# Tuning a minibinder against Cas4, side chain by side chain

The starting design is a 63-residue minibinder that lays its first and third helices against an archaeal Cas4, a CRISPR-associated exonuclease.

Target sequence: MVLSQKVIFTGTQINYYFVCKTKLWFFSHFIAMESKSDVVKIGKLIHETSYTRKSDRGVIIDDRIGIDFIERNGRIIIHEVKKSNRLEKAHQYQLYYYMYYLKRVKGIDNVAGELNYPKMRKKVYLSLNKDIEMELEKIMKDINRIVSMPYPPPPERKTICRKCSYYDLCWV

Starting binder: QLERLKREVIRFARIFHLLEGLSLEEKRRVLAEFGIADPDELRRRTRATMRAPHRAYAEEQAQ

Co-folded model of the target and the binder:
Amino acid sequence: MVLSQKVIFTGTQINYYFVCKTKLWFFSHFIAMESKSDVVKIGKLIHETSYTRKSDRGVIIDDRIGIDFIERNGRIIIHEVKKSNRLEKAHQYQLYYYMYYLKRVKGIDNVAGELNYPKMRKKVYLSLNKDIEMELEKIMKDINRIVSMPYPPPPERKTICRKCSYYDLCWV
Amino acid sequence: QLERLKREVIRFARIFHLLEGLSLEEKRRVLAEFGIADPDELRRRTRATMRAPHRAYAEEQAQ
């Protein structure tokens, strides 16, 4: 029996894979409570803005939540605004995953990503290529392995732990 | 009883997530729904719960 339904991940799970595998484990095991995933949010956004609509309404994204689409020259651009580029690799792969999902699941080929770090006056433009797609597939397999562990991975102390909602689970 | 232990860990992870950003008074209200008097009791229960998973994980690695 194939567990192909495990192919679909939330963008948050991709992000946490780069941030903290212990946090990934905790989050993944109660994700049904968190809701409808970032994947569902992307699907709704595509339906609501499927053509050349540019809108300032409801496109403001904070650090906690938010995927936004804009269309530019017939291309859909997934846009994210972040306060700091400290976790830039996690931000990049989260957007790569959204682009991958739109391409492989929704059949939307002409998609790009844009990370905006206003405080640093920095923008990072992202495009999928075959190397990135292969890396995403390896990451998704590793996420499955981690989530299937009977216990969370042993935590590693990091600067981000001070503000992590799971602090007391890791550092008792 | 690995499955029981796992469910308890997940239960506490959920509770800590629900408390994120809440005031002390709001935390007490939410915790009351789980039969927990206050955040200090939550911390005590969490500590007790997490000792067992860390020990079991280390023992499996030793095998």

On helix 1, binder K6, V9, I10, A13 and H17 cover an aromatic patch formed by target W25, F26, H29, F30 and Y166. Binder F16 joins T46 and M50 of helix 3 around target L169, while binder R43 makes a salt bridge with target D168. Binder L2, P53, A56 and Y57 gather around Y151, in a target loop.

All structures and binding outcomes here come from computation, not from measurement. Each trial modifies the best design so far, called the incumbent, and is compared with it.

## Trial 1: E60D

E60D ranks about the same as the starting design, which stays the incumbent. The change shortens an acidic side chain near the end of helix 3. Neither version keeps a lasting contact with the target, so there is probably little to gain or lose.

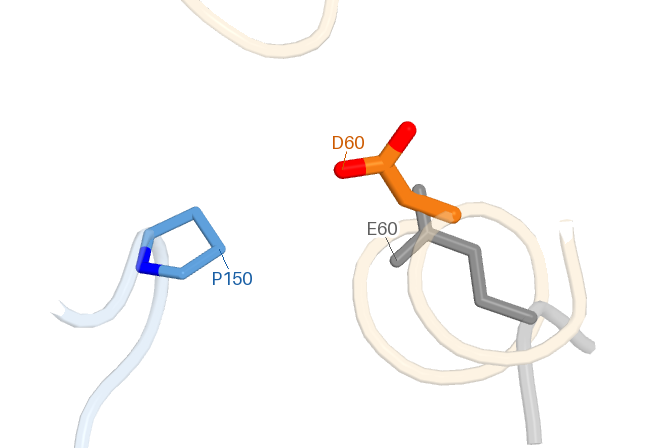
Binder E60D near target P150, with the old side chain in gray, the new one in orange and the target residue in blue. Throughout, dashed lines are the polar contacts of just the one model drawn; the text follows the consensus of the predictions, so the two can differ.

## Trial 2: K6Y/A13L/F16R

With K6Y/A13L/F16R, computed binding goes down. In the incumbent, these helix 1 positions lie against target W25 and H29, F26 and Y166, and D168 and L169, respectively. The variant cannot be placed reliably, so its contacts are unknown. Extra bulk or rearranged charges could disturb this face, but no single change can be blamed.

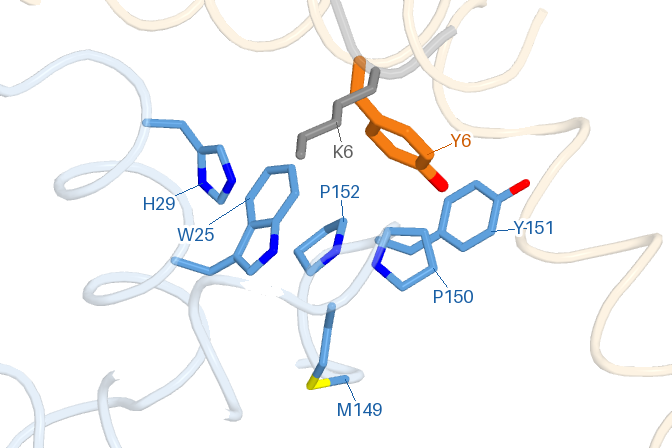
K6Y overlaid on the earlier pose, near target W25, H29 and Y151.

## Trial 3: A13L/E20N/P53Y

A13L/E20N/P53Y ranks worse than the incumbent. It enlarges the alanine facing target F26 and Y166, neutralizes a loop glutamate that grazes target S165, and replaces the proline beside target Y151. Again, no dependable pose emerges. Sharing A13L with the previous trial hints at crowding there, though neither trial isolates it.

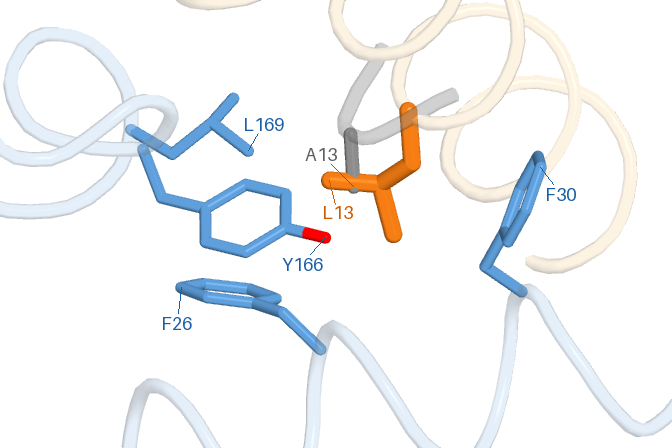
A13L among target F26, F30, Y166 and L169.

## Trial 4: R47L

R47L is inferior by the score. The original arginine, on helix 3, only brushes target V172. Leucine might seem a natural partner for valine, yet the variant's position on the target is uncertain. So faint a starting contact does not explain the loss.

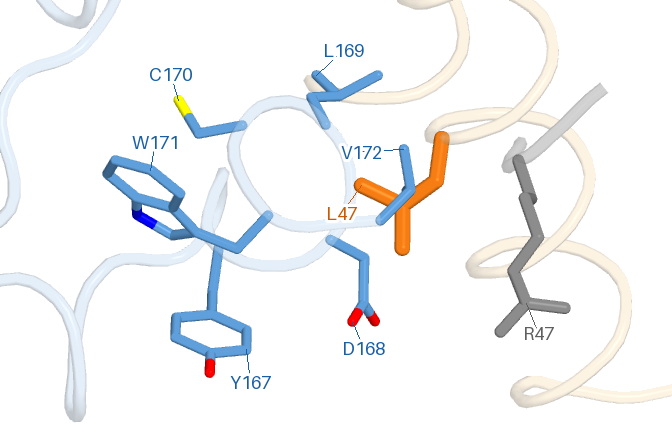
R47L overlaid on the earlier pose, near target D168, L169 and V172.

## Trial 5: F16H

F16H ranks far better and becomes the incumbent. Histidine rests against target D168 and L169, as phenylalanine did, and binder A13 now reaches L169 too. A smaller, polar ring plausibly suits a spot bordered by an aspartate, since it can still lie against the leucine while being a better neighbour for the charge.

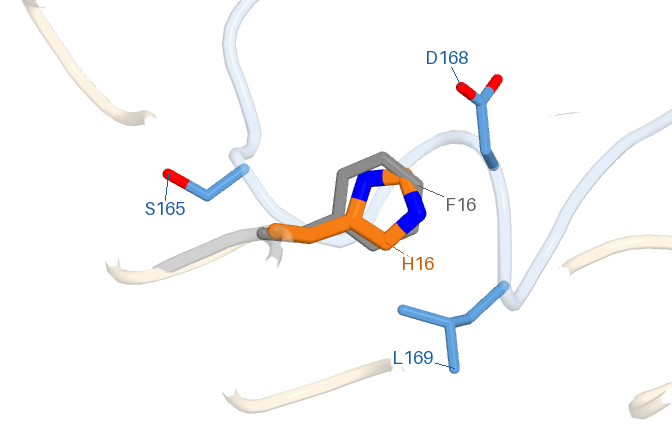
F16H in the new pose, beside target S165, D168 and L169.

## Trial 6: F12I/R14F/P53W

Computed binding goes up with F12I/R14F/P53W, and all three changes carry forward. On helix 3, proline met only target Y151, whereas tryptophan spans W25, Y151 and P152. On helix 1, position 12 gives up a glancing contact with target L169, and position 14 keeps target F30 but leaves M33.

The binder also shifts: its V9 and I10 trade target W25 for F26 and F30, respectively, its M50 gains target V172, and its A13 loses target L169. The broad tryptophan ring, replacing a residue that tends to disrupt helices, is an appealing explanation, but the credit belongs to the set.

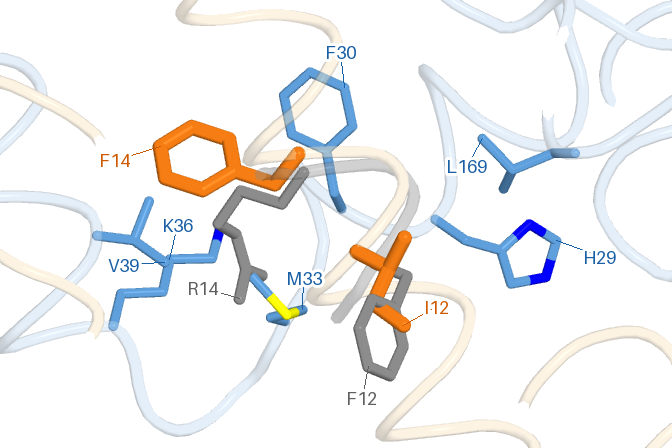
R14F and F12I, with target F30, M33 and L169.

## Trial 7: I10Y/M50Y

I10Y/M50Y is far inferior by the score. Binder Y10 keeps target H29 and M33 but exchanges F30 for W25, while binder Y50 adds target F26 to L169 and V172. Meanwhile, binder K6 loses target W25, and binder V9 and A13 both lose target F26. The larger rings may be displacing their own neighbours from the aromatic patch.

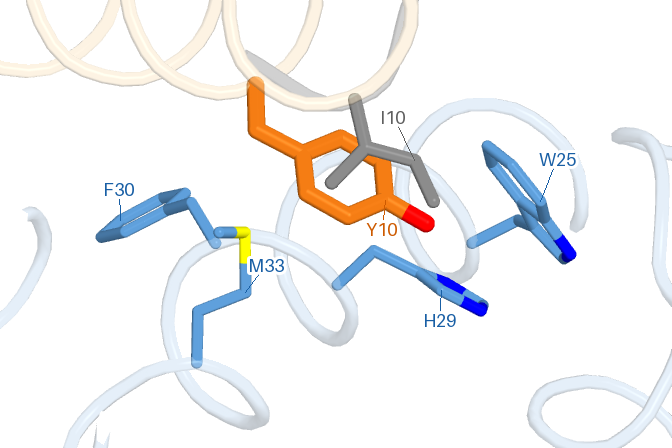
I10Y beside target W25, H29, F30 and M33.

## Trial 8: E20R/M50D

Computed binding drops sharply with E20R/M50D. In the incumbent, binder E20 hydrogen-bonds to target S165, and binder M50 nestles against target L169 and V172. The variant yields no trustworthy pose. A short, charged aspartate probably suits those hydrophobic partners poorly, and reversing the loop residue's charge may add to the cost.

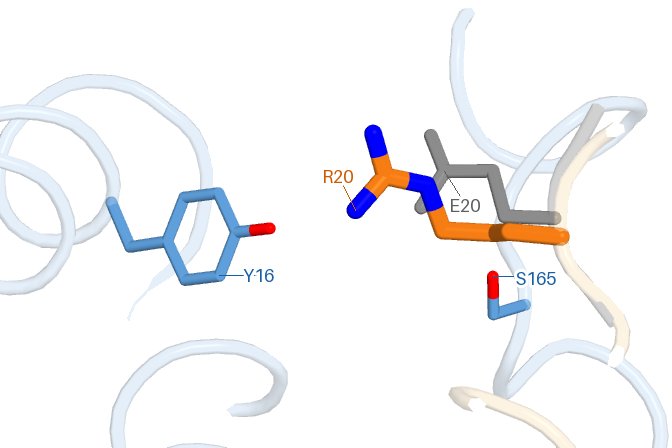
Binder E20R near target Y16 and S165.

## Trial 9: M50Q

On its own, M50Q ranks worse. Glutamine keeps target L169 but lets go of V172, and the binder shifts. Its V9, I10 and I12 pick up contacts, but its H16, H17 and R43 stop packing against target L169, F27 and D168, respectively. Because glutamine is close to methionine in size, the result suggests that this site prefers a nonpolar side chain.

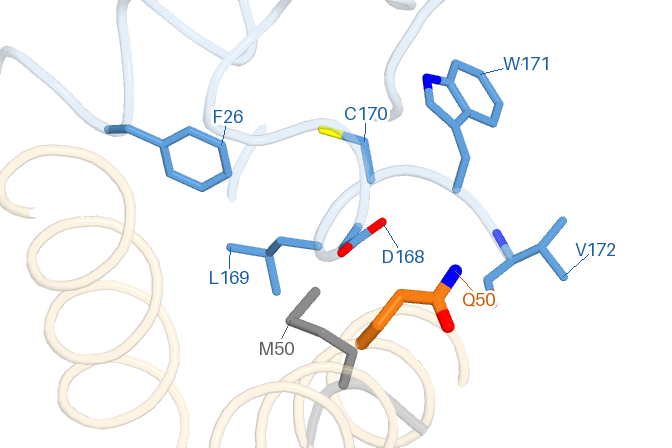
M50Q with target F26, L169 and V172.

## Trial 10: L18F

L18F leaves computed binding essentially unchanged and is not kept. Leucine on helix 1 touches target I46, and phenylalanine reaches both I42 and I46, while binder V9 loses target F26. The gain and loss may cancel, or this hydrophobic patch may simply matter little.

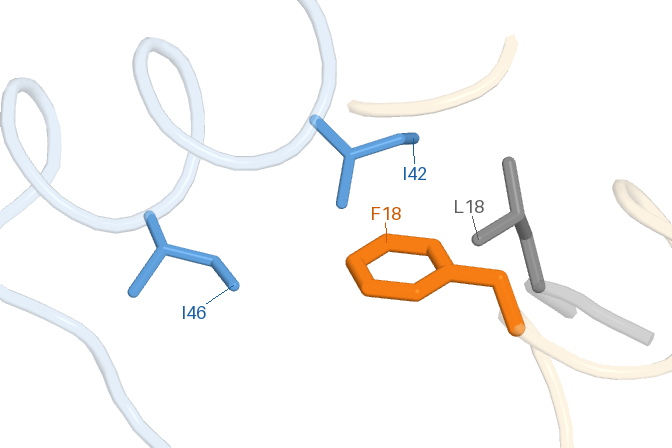
L18F beside target I42 and I46.

## Trial 11: V9A/F14R

V9A/F14R is superior by the score and takes over as the incumbent. The restored arginine at position 14 still lies against target F30 and adds a salt bridge to target E34. Alanine at position 9 only skims target F26 and L169, where valine pressed against F26.

Binder I10 gains target W25, binder E20 settles against target S165, and binder A13 trades target Y166 for L169, though binder H54 stops packing against target Y151. The charge pair may help, and the smaller alanine may let helix 1 sit more comfortably, but their effects cannot be separated.

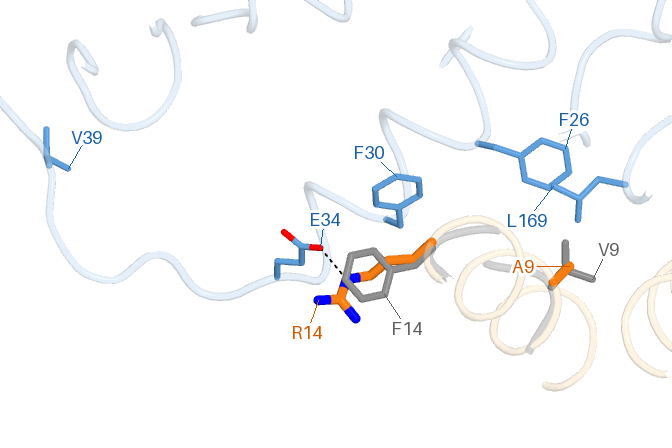
F14R and V9A, with target F26, F30, E34 and L169.

## Trial 12: A13M/R14E

A13M/R14E ranks far worse. Methionine extends beyond alanine's partners, target F26 and L169, to F30 and Y166. Glutamate keeps target F30 but forfeits the salt bridge with E34. Nearby, binder H16 loses a hydrogen bond to the backbone of target S165, and binder I10 and H17 lose packing against target F30 and Y166, respectively. Crowding and repulsion between like charges are both plausible causes.

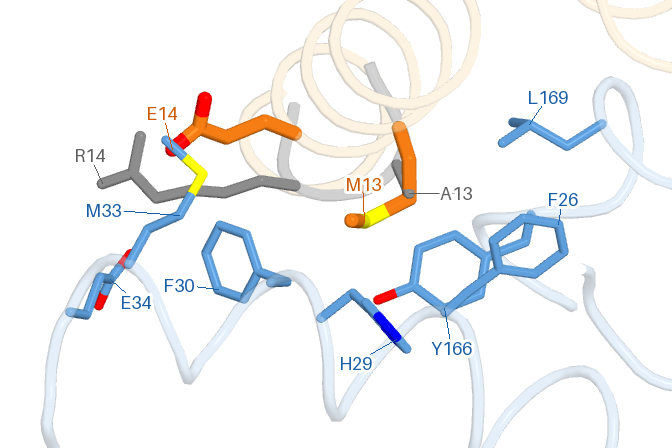
A13M and R14E, with target F26, F30, E34 and Y166.

## Trial 13: A37D/W53F

A37D/W53F is roughly level by the score, so the incumbent stays. Binder position 37 lies in a loop and has no steady target partner either way. At position 53, phenylalanine retains target Y151 and P152 but lacks tryptophan's reach to W25 and F26. An aromatic ring against the target loop may be enough here.

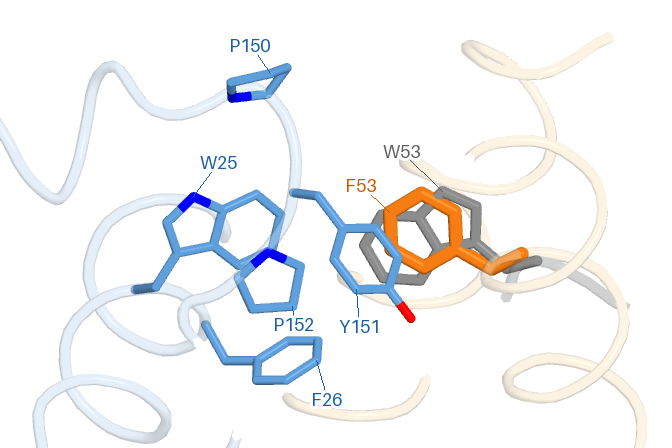
W53F with target W25, F26, Y151 and P152.

## Trial 14: R51Y

Computed binding holds about steady with R51Y, which is not carried forward. Arginine on helix 3 leans on target V172, whereas tyrosine finds no lasting partner. Binder Y57 gains target P150, and binder H16 loses target L169. The arginine's contact appears dispensable, perhaps because binder R47 and M50 also cover that valine.

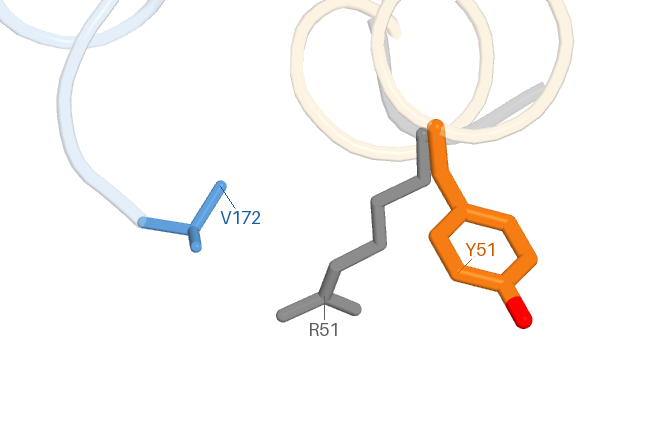
R51Y near target V172.

## Trial 15: A9L/R14Q/R43M

By the score, A9L/R14Q/R43M is far inferior. Leucine presses against target W25 and F26. Glutamine touches target F30 and V39 and hydrogen-bonds to the F30 backbone, while methionine stays against target D168. However, neither neutral replacement can preserve the arginines' salt bridges to target E34 and D168, and binder H16 loses its hydrogen bond to target S165. Lost charge pairing, bulk at position 9, or both could be responsible.

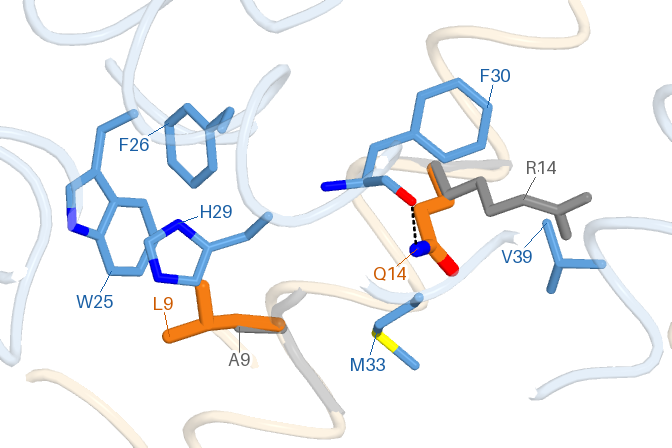
R14Q and A9L in the new pose, with target W25, F26, F30 and V39.

## Trial 16: A9K

A9K sends computed binding steeply down. Like alanine, lysine makes only fleeting contact with target F26 and L169, and it also grazes P152. Its neighbours change more: binder W53 loses target W25 and F26, and binder M50 loses F26 too, although binder K6 gains a hydrogen bond to the backbone of target P150. A long, charged side chain seems to disrupt the hydrophobic packing around it.

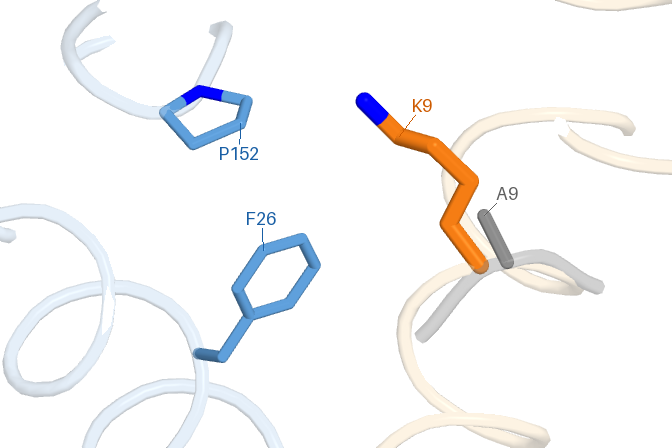
A9K in the new pose, near target F26 and P152.

## Trial 17: Y57E

Y57E ranks about even with the incumbent and is not kept. Glutamate lies against target Y151, as tyrosine did. Binder K6 gains a hydrogen bond to the backbone of target P150, while binder H54 loses one to target Y151 and binder M50 leaves target F26. This spot late in helix 3 apparently does not need a ring.

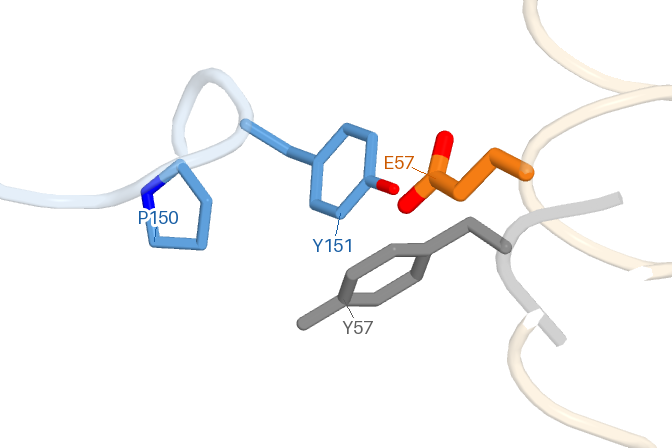
Y57E beside target P150 and Y151.

## The final design

The best design is the one from trial 11, which ranks far better than the start and has a confidently predicted interface. It carries V9A/F12I/F16H/P53W, with position 14 back at its original arginine.

Final binder: QLERLKREAIRIARIHHLLEGLSLEEKRRVLAEFGIADPDELRRRTRATMRAWHRAYAEEQAQ

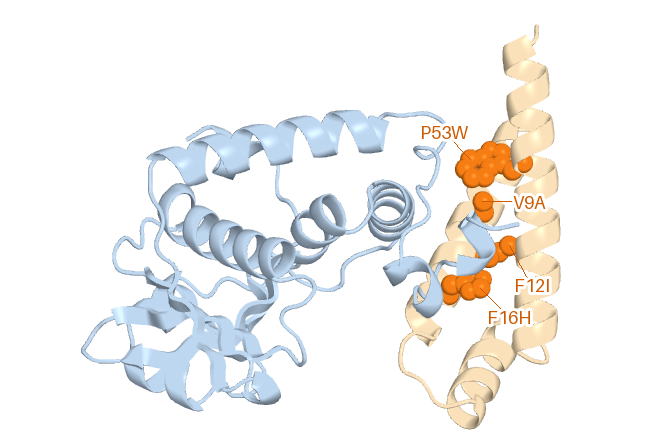
The final complex, with the target in pale blue, the binder in pale orange and side chains that differ from the start as orange spheres.

## What this target wants from a binder

The predictions favor a hydrophobic centre with carefully sized side chains. Binder I10 and A13 cover the aromatic patch around target W25, F26 and F30, while the flexible, nonpolar binder M50 spans target F26, L169 and V172. Alanine suits binder position 9, and either tryptophan or phenylalanine serves at position 53, against target Y151 and P152.

Around that centre, they favor matched polar groups. Histidine at binder position 16 gives the one large gain traceable to a single change, and in the final model it hydrogen-bonds to the backbone of target S165. Binder H17 and H54 hydrogen-bond to target Y166 and Y151, and binder R14 and R43 pair with target E34 and D168.

Binder positions 18, 37, 51, 57 and 60 tolerate the changes tried. The clearest things to avoid are lysine at 9, leucine at 47 and glutamine at 50. With less certainty, because the changes come in groups, the predictions also disfavor larger residues at 10 and 13, tyrosine or aspartate at 50, and giving up both salt bridges.